The surface this binder covers belongs to an ECF-type RNA polymerase sigma factor from Xanthomonadales, or possibly one domain of it. It is mostly helical, with some stretches of loop, and mixes hydrophobic side chains with charged ones. The binder is a miniprotein of 66 residues in three helices.

Target sequence: MSATHATVSVPADFTGLVDAHRGILFKVAASYGRSAEDRADLVQDITLQLWRAWPGYDRGRPFATWMYRIALNVAISQQRRERPLDAHDPLGDEHADLVGLADVDAEDRERLALVRRAMHALGALDRALLLLHLDGCGHREVGEVLGISEGNVATRLGRIKQHLRRQTGAASRSEGDPT

Starting binder sequence: MNIFDEMFKRFERLLKDIPTDEKEKERLLKIFGKILEKFKKNGVKDPSDIYSVLIILSVFLWIFVN

A model of the two together, with the target as the first chain:
């Protein structure tokens, strides 16, 4: 019996598109994975789900948008099952992401550390909003990926920015606030 | 082109649109460049570590410089 049906199990165009957009996998894993093991597991889980959803991919839609939708749904779903008991630093557990800051002045080093902590404290949906926004997605596209209205995206992004500025000391404190 | 050169160019493009002076942009590029050199020297095994740095610096630009 010919192996004709087995030859389409991993099509070359699927593999090529995922490879071309592999940064999405690593950005989502970096945003949601607590450890190197968690990040590797997440990349694997997302890849499996992309493969399962591939037959339904509408080629009239941008691949990156479709891939983000799948990737973020996997990551958010796994985040909801986790308990918030660990005070560990899930972004760069070994501080690898801040290596080499010896020549950075102390103020900037402290600000970057505060940014990292504040990002970790964001809820799963807010992390997705932030990630998509920083990746250049307009509010309409963010809403399509996350299943929320364009107005809701704008409002929540504004709140996230204000919150992060407050948590990191970026708020108007530098304006010589009179006390 | 390797991943480090690609990441540096991505950060440089992000800075192009930031409303701050060229001196501050040069300083921020120098900071990112030094971080990338440390990753290059230490041998990065997990690409998510480099993307984590890019995300952190992108947030920093969004809230401190913008």
């Amino acid at each position: 019996m010919s192996a004709t049906h087995a030859t389409v199990s991993v099509p070359a165009d699927f593999t090529g598109l995922v490879d071309a957009h592999r940064g999405i996998l690593f950005k989502v894993a970096a945003s949601y994975g607590r450890s190197a093991e968690d990040r590797a597991d997440l990349v694997q889980d997302i890849t499996l789900q992309l493969w399962r959803a591939w037959p339904g991919y509408d080629r009239g839609r941008p691949f990156a948008t479709w891939m983000y939708r799948i990737a973020l749904n996997v990551a958010i779903s796994q985040q909801r099952r986790e308990r918030p008991l660990d005070a560990h630093d899930p972004l760069g557990d070994e501080h690898a992401d801040l290596v080499g800051l010896a020549d950075v002045d102390a103020e900037d080093r402290e600000r970057l550390a505060l940014v990292r902590r504040a990002m970790h404290a964001l809820g799963a949906l807010d992390r997705a909003l932030l990630l998509l926004h920083l990746d250049g997605c307009g509010h309409r596209e963010v809403g399509e990926v996350l299943g929320i209205s364009e107005g809701n995206v704008a409002t929540r992004l504004g709140r996230i920015k204000q919150h992060l500025r407050r948590q990191t000391g970026a708020a108007s404190r530098s304006e010589g606030d009179p006390t | 082109m390797n991943i480090f050169d690609e990441m540096f160019k991505r950060f440089e493009r992000l800075l192009k649109d930031i409303p701050t002076d060229e001196k501050e942009k040069e300083r921020l590029l120098k900071i990112f460049g030094k971080i990338l050199e440390k990753f290059k020297k230490n041998g990065v095994k997990d690409p998510s570590d480099i993307y984590s740095v890019l995300i952190i610096l992108s947030v920093f630009l969004w809230i401190f410089v913008n």

All structures and binding effects here are computed rather than measured, and they may be mistaken. Each trial swaps binder residues in the current lead, the best design so far, and is judged against it.

The interface with the target after Ile31Phe is predicted to be about as stable as before. On the binder's second helix, Ile31 rests against target Val104 and Asp108. The phenyl ring keeps both and also reaches target Leu112, but the extra reach brings no clear benefit. The starting design remains the current lead.

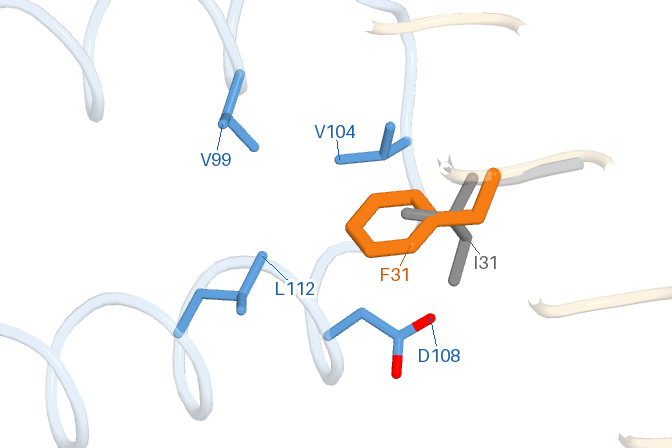
Ile31Phe, with the old side chain in gray, the new one in orange, and target Val104, Asp108 and Leu112 in blue. Only one of the repeated predictions is pictured each time, with dashes for its possible hydrogen bonds; the discussion ignores those that don't recur across predictions.

Under Ile55Phe, on the third helix, modelled binding is essentially unaffected. Isoleucine touches target Lys27, Met119 and Leu131, while phenylalanine gives up Lys27 and adds Leu130 and Leu134. This looks like an even trade of packing, and the swap is not kept.

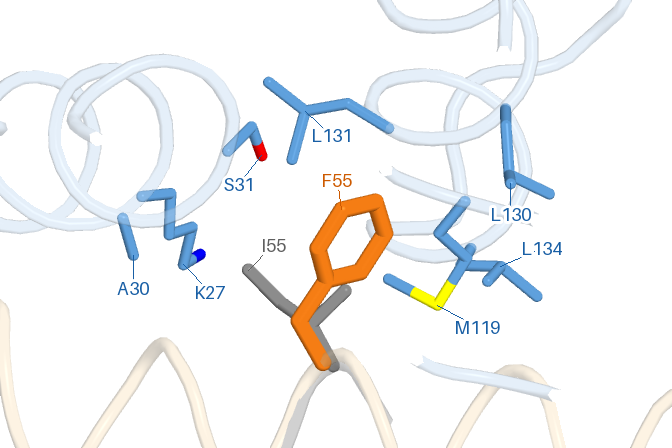
Ile55Phe among target Lys27, Met119, Leu130, Leu131 and Leu134.

In this binder, Asp49Val boosts predicted binding. The third-helix aspartate forms a salt bridge with target Arg39, whereas valine lies against target His95. Binder Lys34 also gains a hydrogen bond to the backbone of target Asp103. A salt bridge must repay the cost of taking water from its charges, and perhaps this one does not. The Val49 design becomes the current lead.

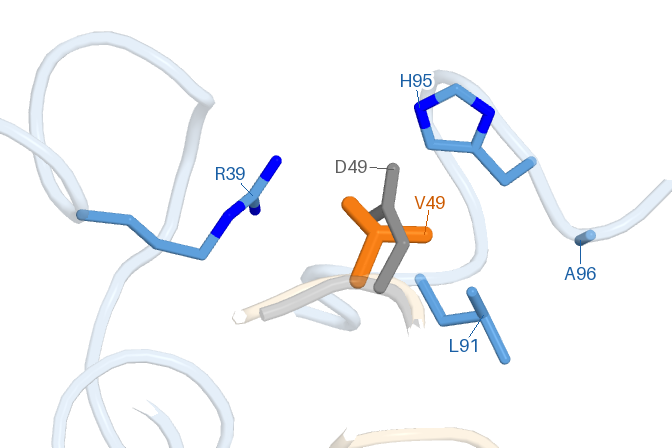
Asp49Val with target Arg39 and His95.

The expected effect of Ser52Phe with Ile63Arg, both on the third helix, is that binding gets much weaker. Ser52 only grazes target Ala30 and Leu91, while phenylalanine presses on both and on Arg116. Ile63 lies against target Leu164, Arg165 and Thr168. Arginine there adds a hydrogen bond to Thr168 but brings charge beside the target's hydrophobic Val115 and Leu164. Either crowding or misplaced charge could be responsible, and both swaps are dropped.

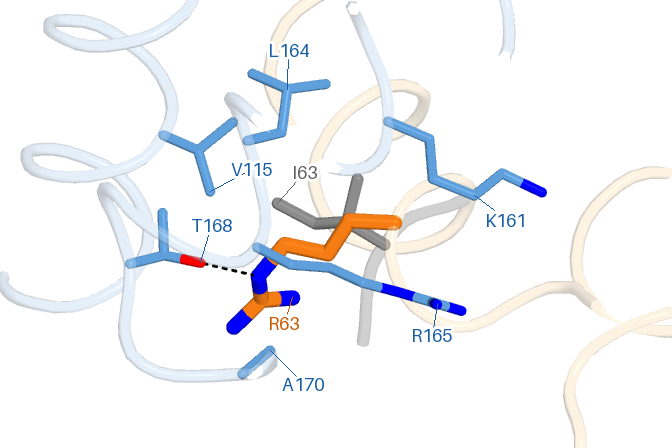
Ile63Arg with target Val115, Leu164, Arg165 and Thr168.

What Ile56Val with Val59Met produces is largely unaltered binding in the prediction. Along the third helix, the smaller residue 56 keeps target Arg116 but loses Met119, while the longer residue 59 adds target Ala118 and Leu164. The effects may cancel, or both may be small. The current lead stands.

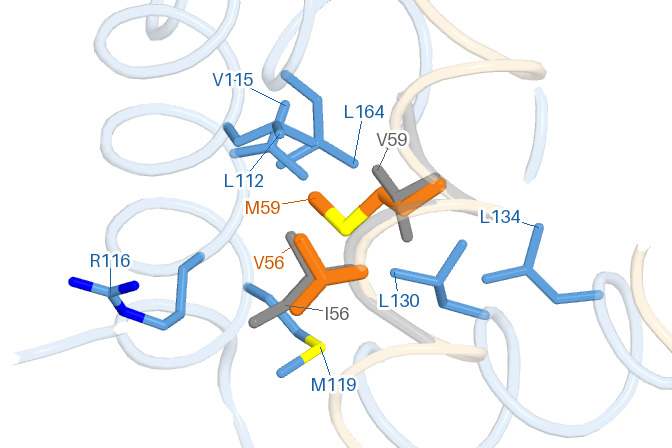
Ile56Val and Val59Met facing target Arg116, Met119 and Leu164.

The interface after Lys38Arg with Ile56Leu is predicted to be more stable. On the second helix, residue 38 moves from target Leu98 and Leu101 to Val99 and Gly100, and forms a salt bridge with Asp103. Leu56 keeps target Arg116 and exchanges Met119 for Leu112 and Val115. Charge pairing and a better hydrophobic fit are both plausible causes, which this trial cannot separate. Both swaps join the current lead.

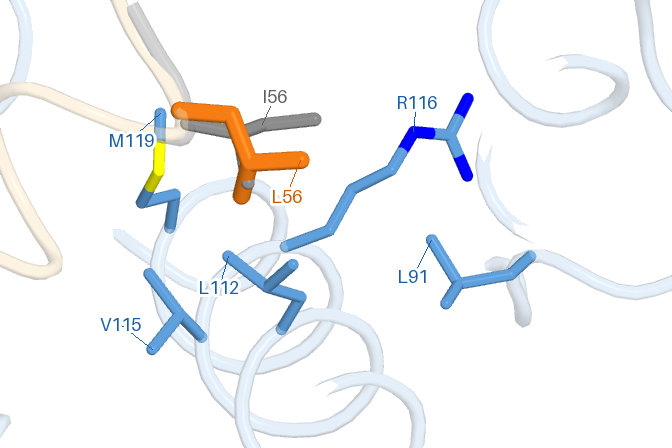
Ile56Leu with target Leu112, Val115, Arg116 and Met119.

Under Phe39Tyr, on the second helix, computed binding is about the same. Phenylalanine lies across target Ala96, Asp97, Val99 and Gly100. Tyrosine still packs against Gly100 and hydrogen-bonds to the Ala96 backbone, which may just offset the lost packing. Phe39 stays.

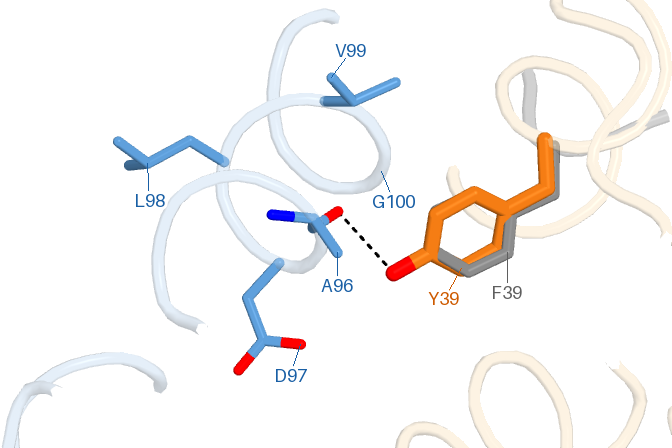
Phe39Tyr beside target Ala96, Asp97, Val99 and Gly100.

In this binder, Phe39Leu with Ser58Lys does not appreciably alter predicted binding. Leucine leaves the ring's partners for target Leu98. On the third helix, Lys58 keeps serine's contact with target Leu134 and adds a hydrogen bond to its backbone. A non-aromatic hydrophobe seems tolerable at binder position 39, at least in this pairing, but neither swap is kept.

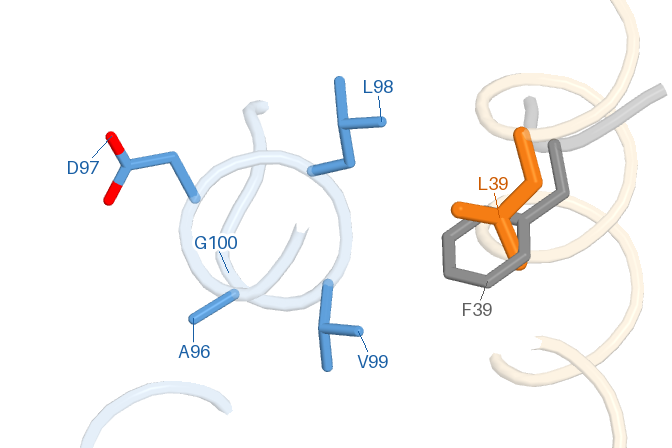
Phe39Leu along target Ala96 to Gly100, including Leu98.

The expected effect of Ser52Met with Ile63Lys is that binding gets far weaker. Where serine hardly meets the target, methionine reaches its Arg39. Lys63 gains a hydrogen bond to target Thr168 but places a charge by Leu164, and binder Leu56 and Phe60 both lose target Leu112. Bulk at 52 again arrives with charge at 63, so neither can be blamed alone. Both are discarded.

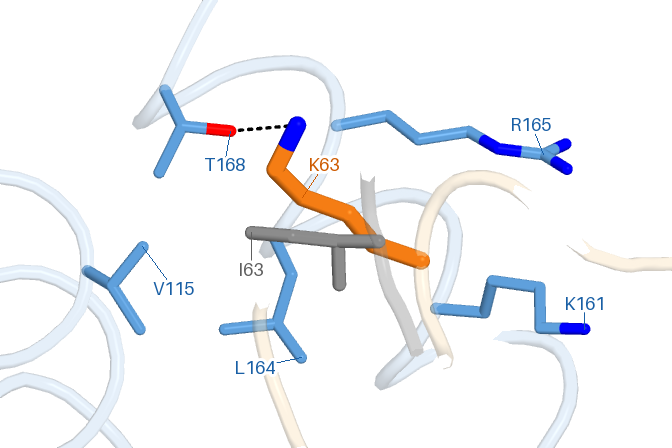
Ile63Lys with target Leu164, Arg165 and Thr168.

What Phe60Thr produces is tighter predicted binding. The third-helix phenylalanine touches target Arg111 and Leu112, and threonine keeps only Leu112. Meanwhile, binder Val65 gains a backbone hydrogen bond to target Lys161. Removing the ring may let the end of the binder settle more comfortably, so a larger side chain need not be a better one. Thr60 enters the current lead.

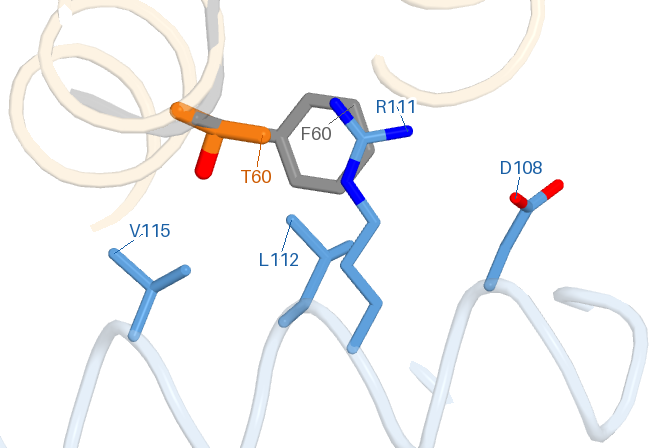
Phe60Thr with target Arg111 and Leu112.

The interface after Phe39Asn is modelled as far less stable. In the current lead, the ring rests on target Gly100. Asparagine instead touches target Val99 and hydrogen-bonds to its backbone, while binder Asn42 loses contact with that valine. Since tyrosine and leucine are tolerated here, the likely loss is hydrophobic bulk, which may also support the binder's own fold. Phe39 is retained.

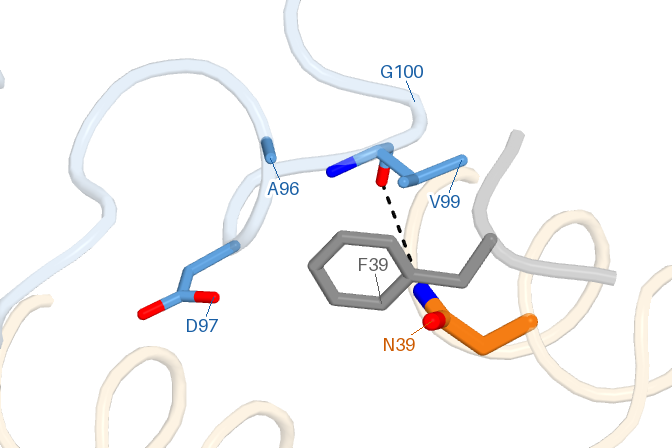
Phe39Asn beside target Val99 and Gly100.

Under Arg27Leu with Val59Leu, predicted binding is much worse. The second-helix Arg27 forms a salt bridge with target Asp108, although it also sits near the target's positive Arg111. Leucine scarcely reaches Asp108. Leu59 keeps valine's target partners, Val115, Met119 and Leu130, and adds Leu134. The lost salt bridge is a natural suspect, but crowding at 59 is not excluded. Neither swap goes forward.

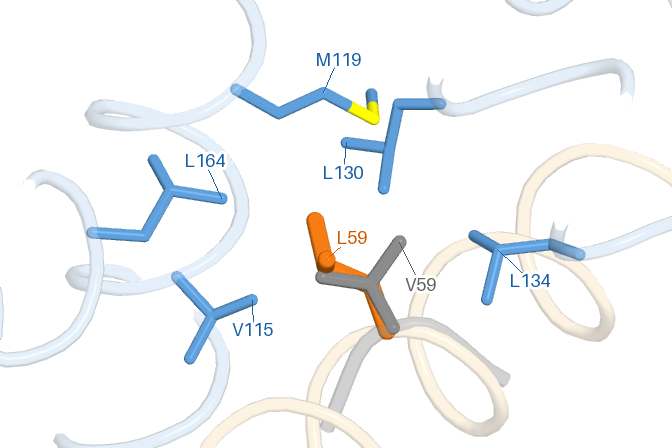
Val59Leu among target Val115, Met119, Leu130 and Leu134.

In this binder, Glu24Gln with Thr60Tyr reduces computed binding. Glutamine, on the second helix, forfeits a salt bridge with target Arg111. Tyrosine adds contact with that arginine and a hydrogen bond to target Asp108, but binder Val65 loses its bond to target Lys161. This fits the idea that a ring at 60 is unhelpful, though the lost charge could matter as much. The current lead is unchanged.

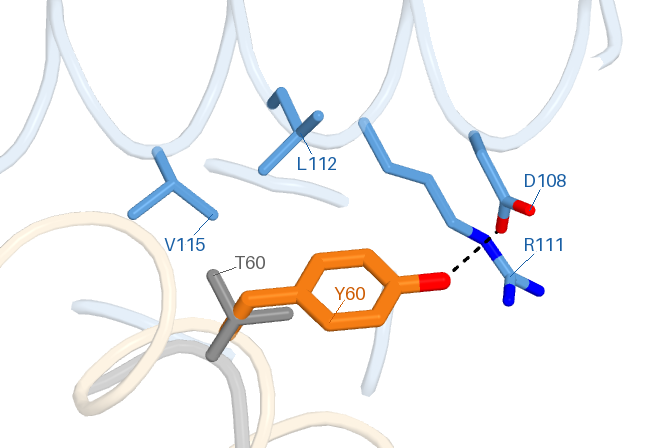
Thr60Tyr with target Asp108, Arg111 and Leu112.

The expected effect of Ile35Val with Val53Phe is that binding gets stronger. On the second helix, residue 35 withdraws from target Leu101 and Val104, keeping Gly100. On the third, Val53 has no lasting target contact, whereas phenylalanine reaches target Ala96, Asp97 and Leu101. The smaller residue may make room for the larger, though neither is tested alone. Both are carried forward.

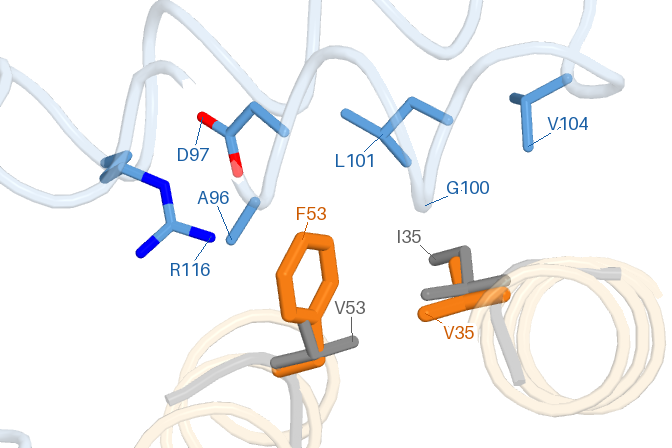
Ile35Val and Val53Phe with target Ala96, Asp97, Gly100, Leu101 and Val104.

What Ile3Asp with Ser52Gly produces is far weaker modelled binding. Residue 3, on the first helix, makes no lasting target contact in either form, and residue 52 only brushes the target, so their contacts explain little. Glycine tends to destabilize helices, and aspartate in place of a hydrophobe could disturb the fold. Both swaps are dropped.

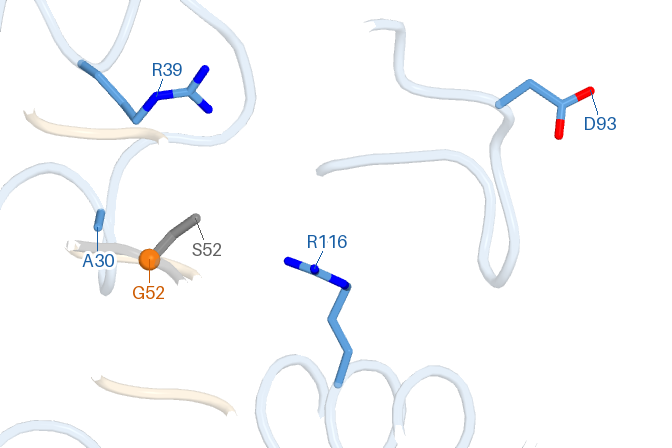
Ser52Gly near target Ala30, Arg39, Asp93 and Arg116.

The interface after Arg38Lys is predicted to be much less stable. Arginine hydrogen-bonds to the backbone of target Val99 and lies along Gly100, Ala102 and Asp103. Lysine gains a salt bridge with Asp103 but loses the backbone bond, and binder Lys34 lets go of target Asp103 and Val104. As the charge is unchanged, arginine's broad, hydrogen-bonding guanidinium group probably matters here. Arg38 stays.

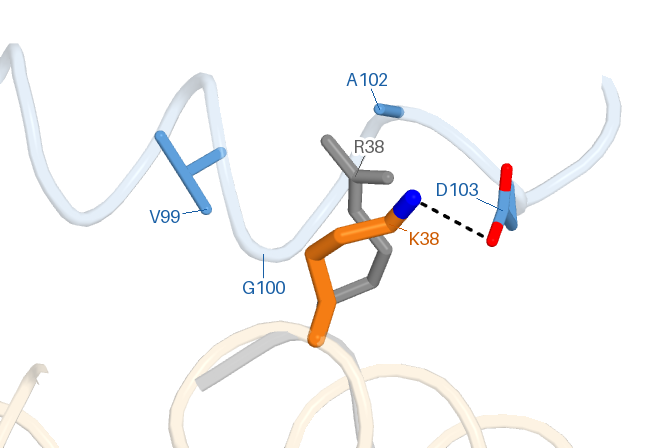
Arg38Lys with target Val99, Gly100, Ala102 and Asp103.

Under Ser48Thr with Thr60Phe, computed binding is worse. Early in the third helix, Thr48 adds target Phe26 and Ala30 to serine's contact with Arg39. Phe60 regains target Arg111, while binder Glu24 loses its salt bridge to that residue. The earlier gain from removing this ring points toward Phe60, without clearing Thr48. Neither is kept.

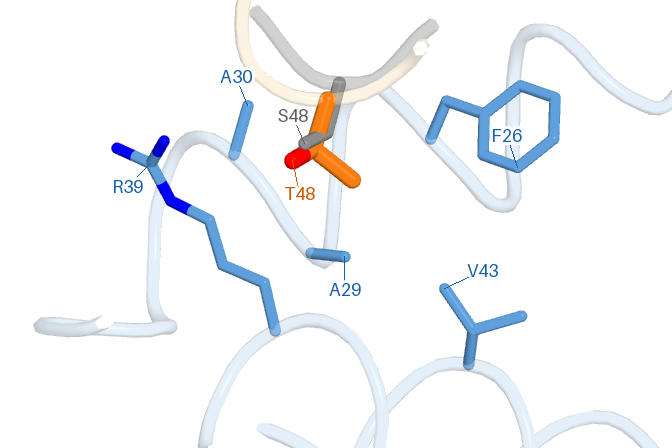
Ser48Thr with target Phe26, Ala30 and Arg39.

In this binder, Val44Ile leaves predicted binding about where it is. The valine, in a binder loop, just skims target Val99. Isoleucine makes fuller contact, while binder Glu6 loses its salt bridge with target Arg22. With no clear net gain, the swap is set aside.

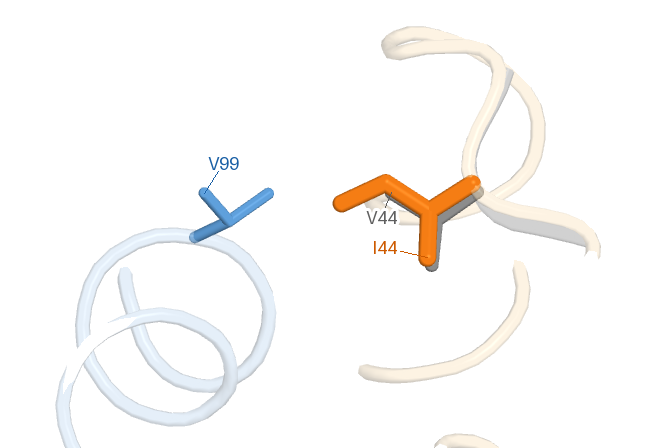
Val44Ile beside target Val99.

The best design overall carries Ile35Val, Lys38Arg, Asp49Val, Val53Phe, Ile56Leu and Phe60Thr. It is predicted to bind far better than the starting design, and its interface is modelled with confidence.

Final binder sequence: MNIFDEMFKRFERLLKDIPTDEKEKERLLKIFGKVLERFKKNGVKDPSVIYSFLILLSVTLWIFVN

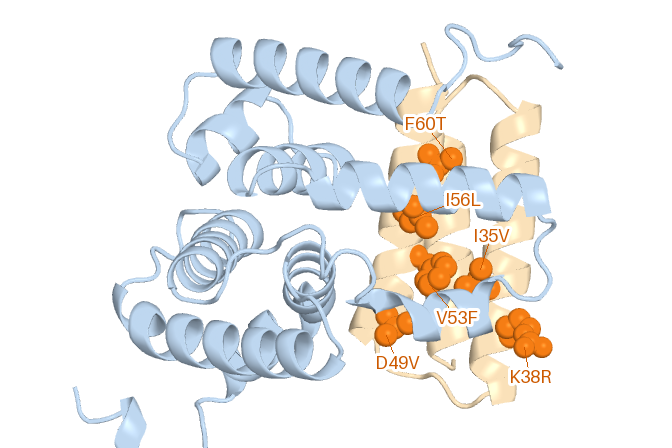
The whole final complex, with the target in pale blue, the binder in pale orange and the side chains that differ from the start as orange spheres.

Against this target, the predictions favor a largely hydrophobic third helix. Binder Tyr51, Ile55, Leu56, Val59, Trp62 and Ile63 cover a surface that includes target Phe26, Leu112, Val115, Met119, Leu130 and Leu164, although Tyr51 and Trp62 are never varied. They also favor valine over aspartate at binder position 49, threonine over a ring at 60, and Phe53 paired with Val35. On the second helix, they favor arginine over lysine at 38 and a sizeable hydrophobe at 39, facing the target around Val99 and Gly100, where asparagine fares poorly.

The remaining advice rests on paired swaps and is less certain. The predictions favor keeping binder Glu24 and Arg27 opposite target Arg111 and Asp108, keeping serine at binder position 52 in preference to glycine or a bulky residue, and avoiding positive charge at 63.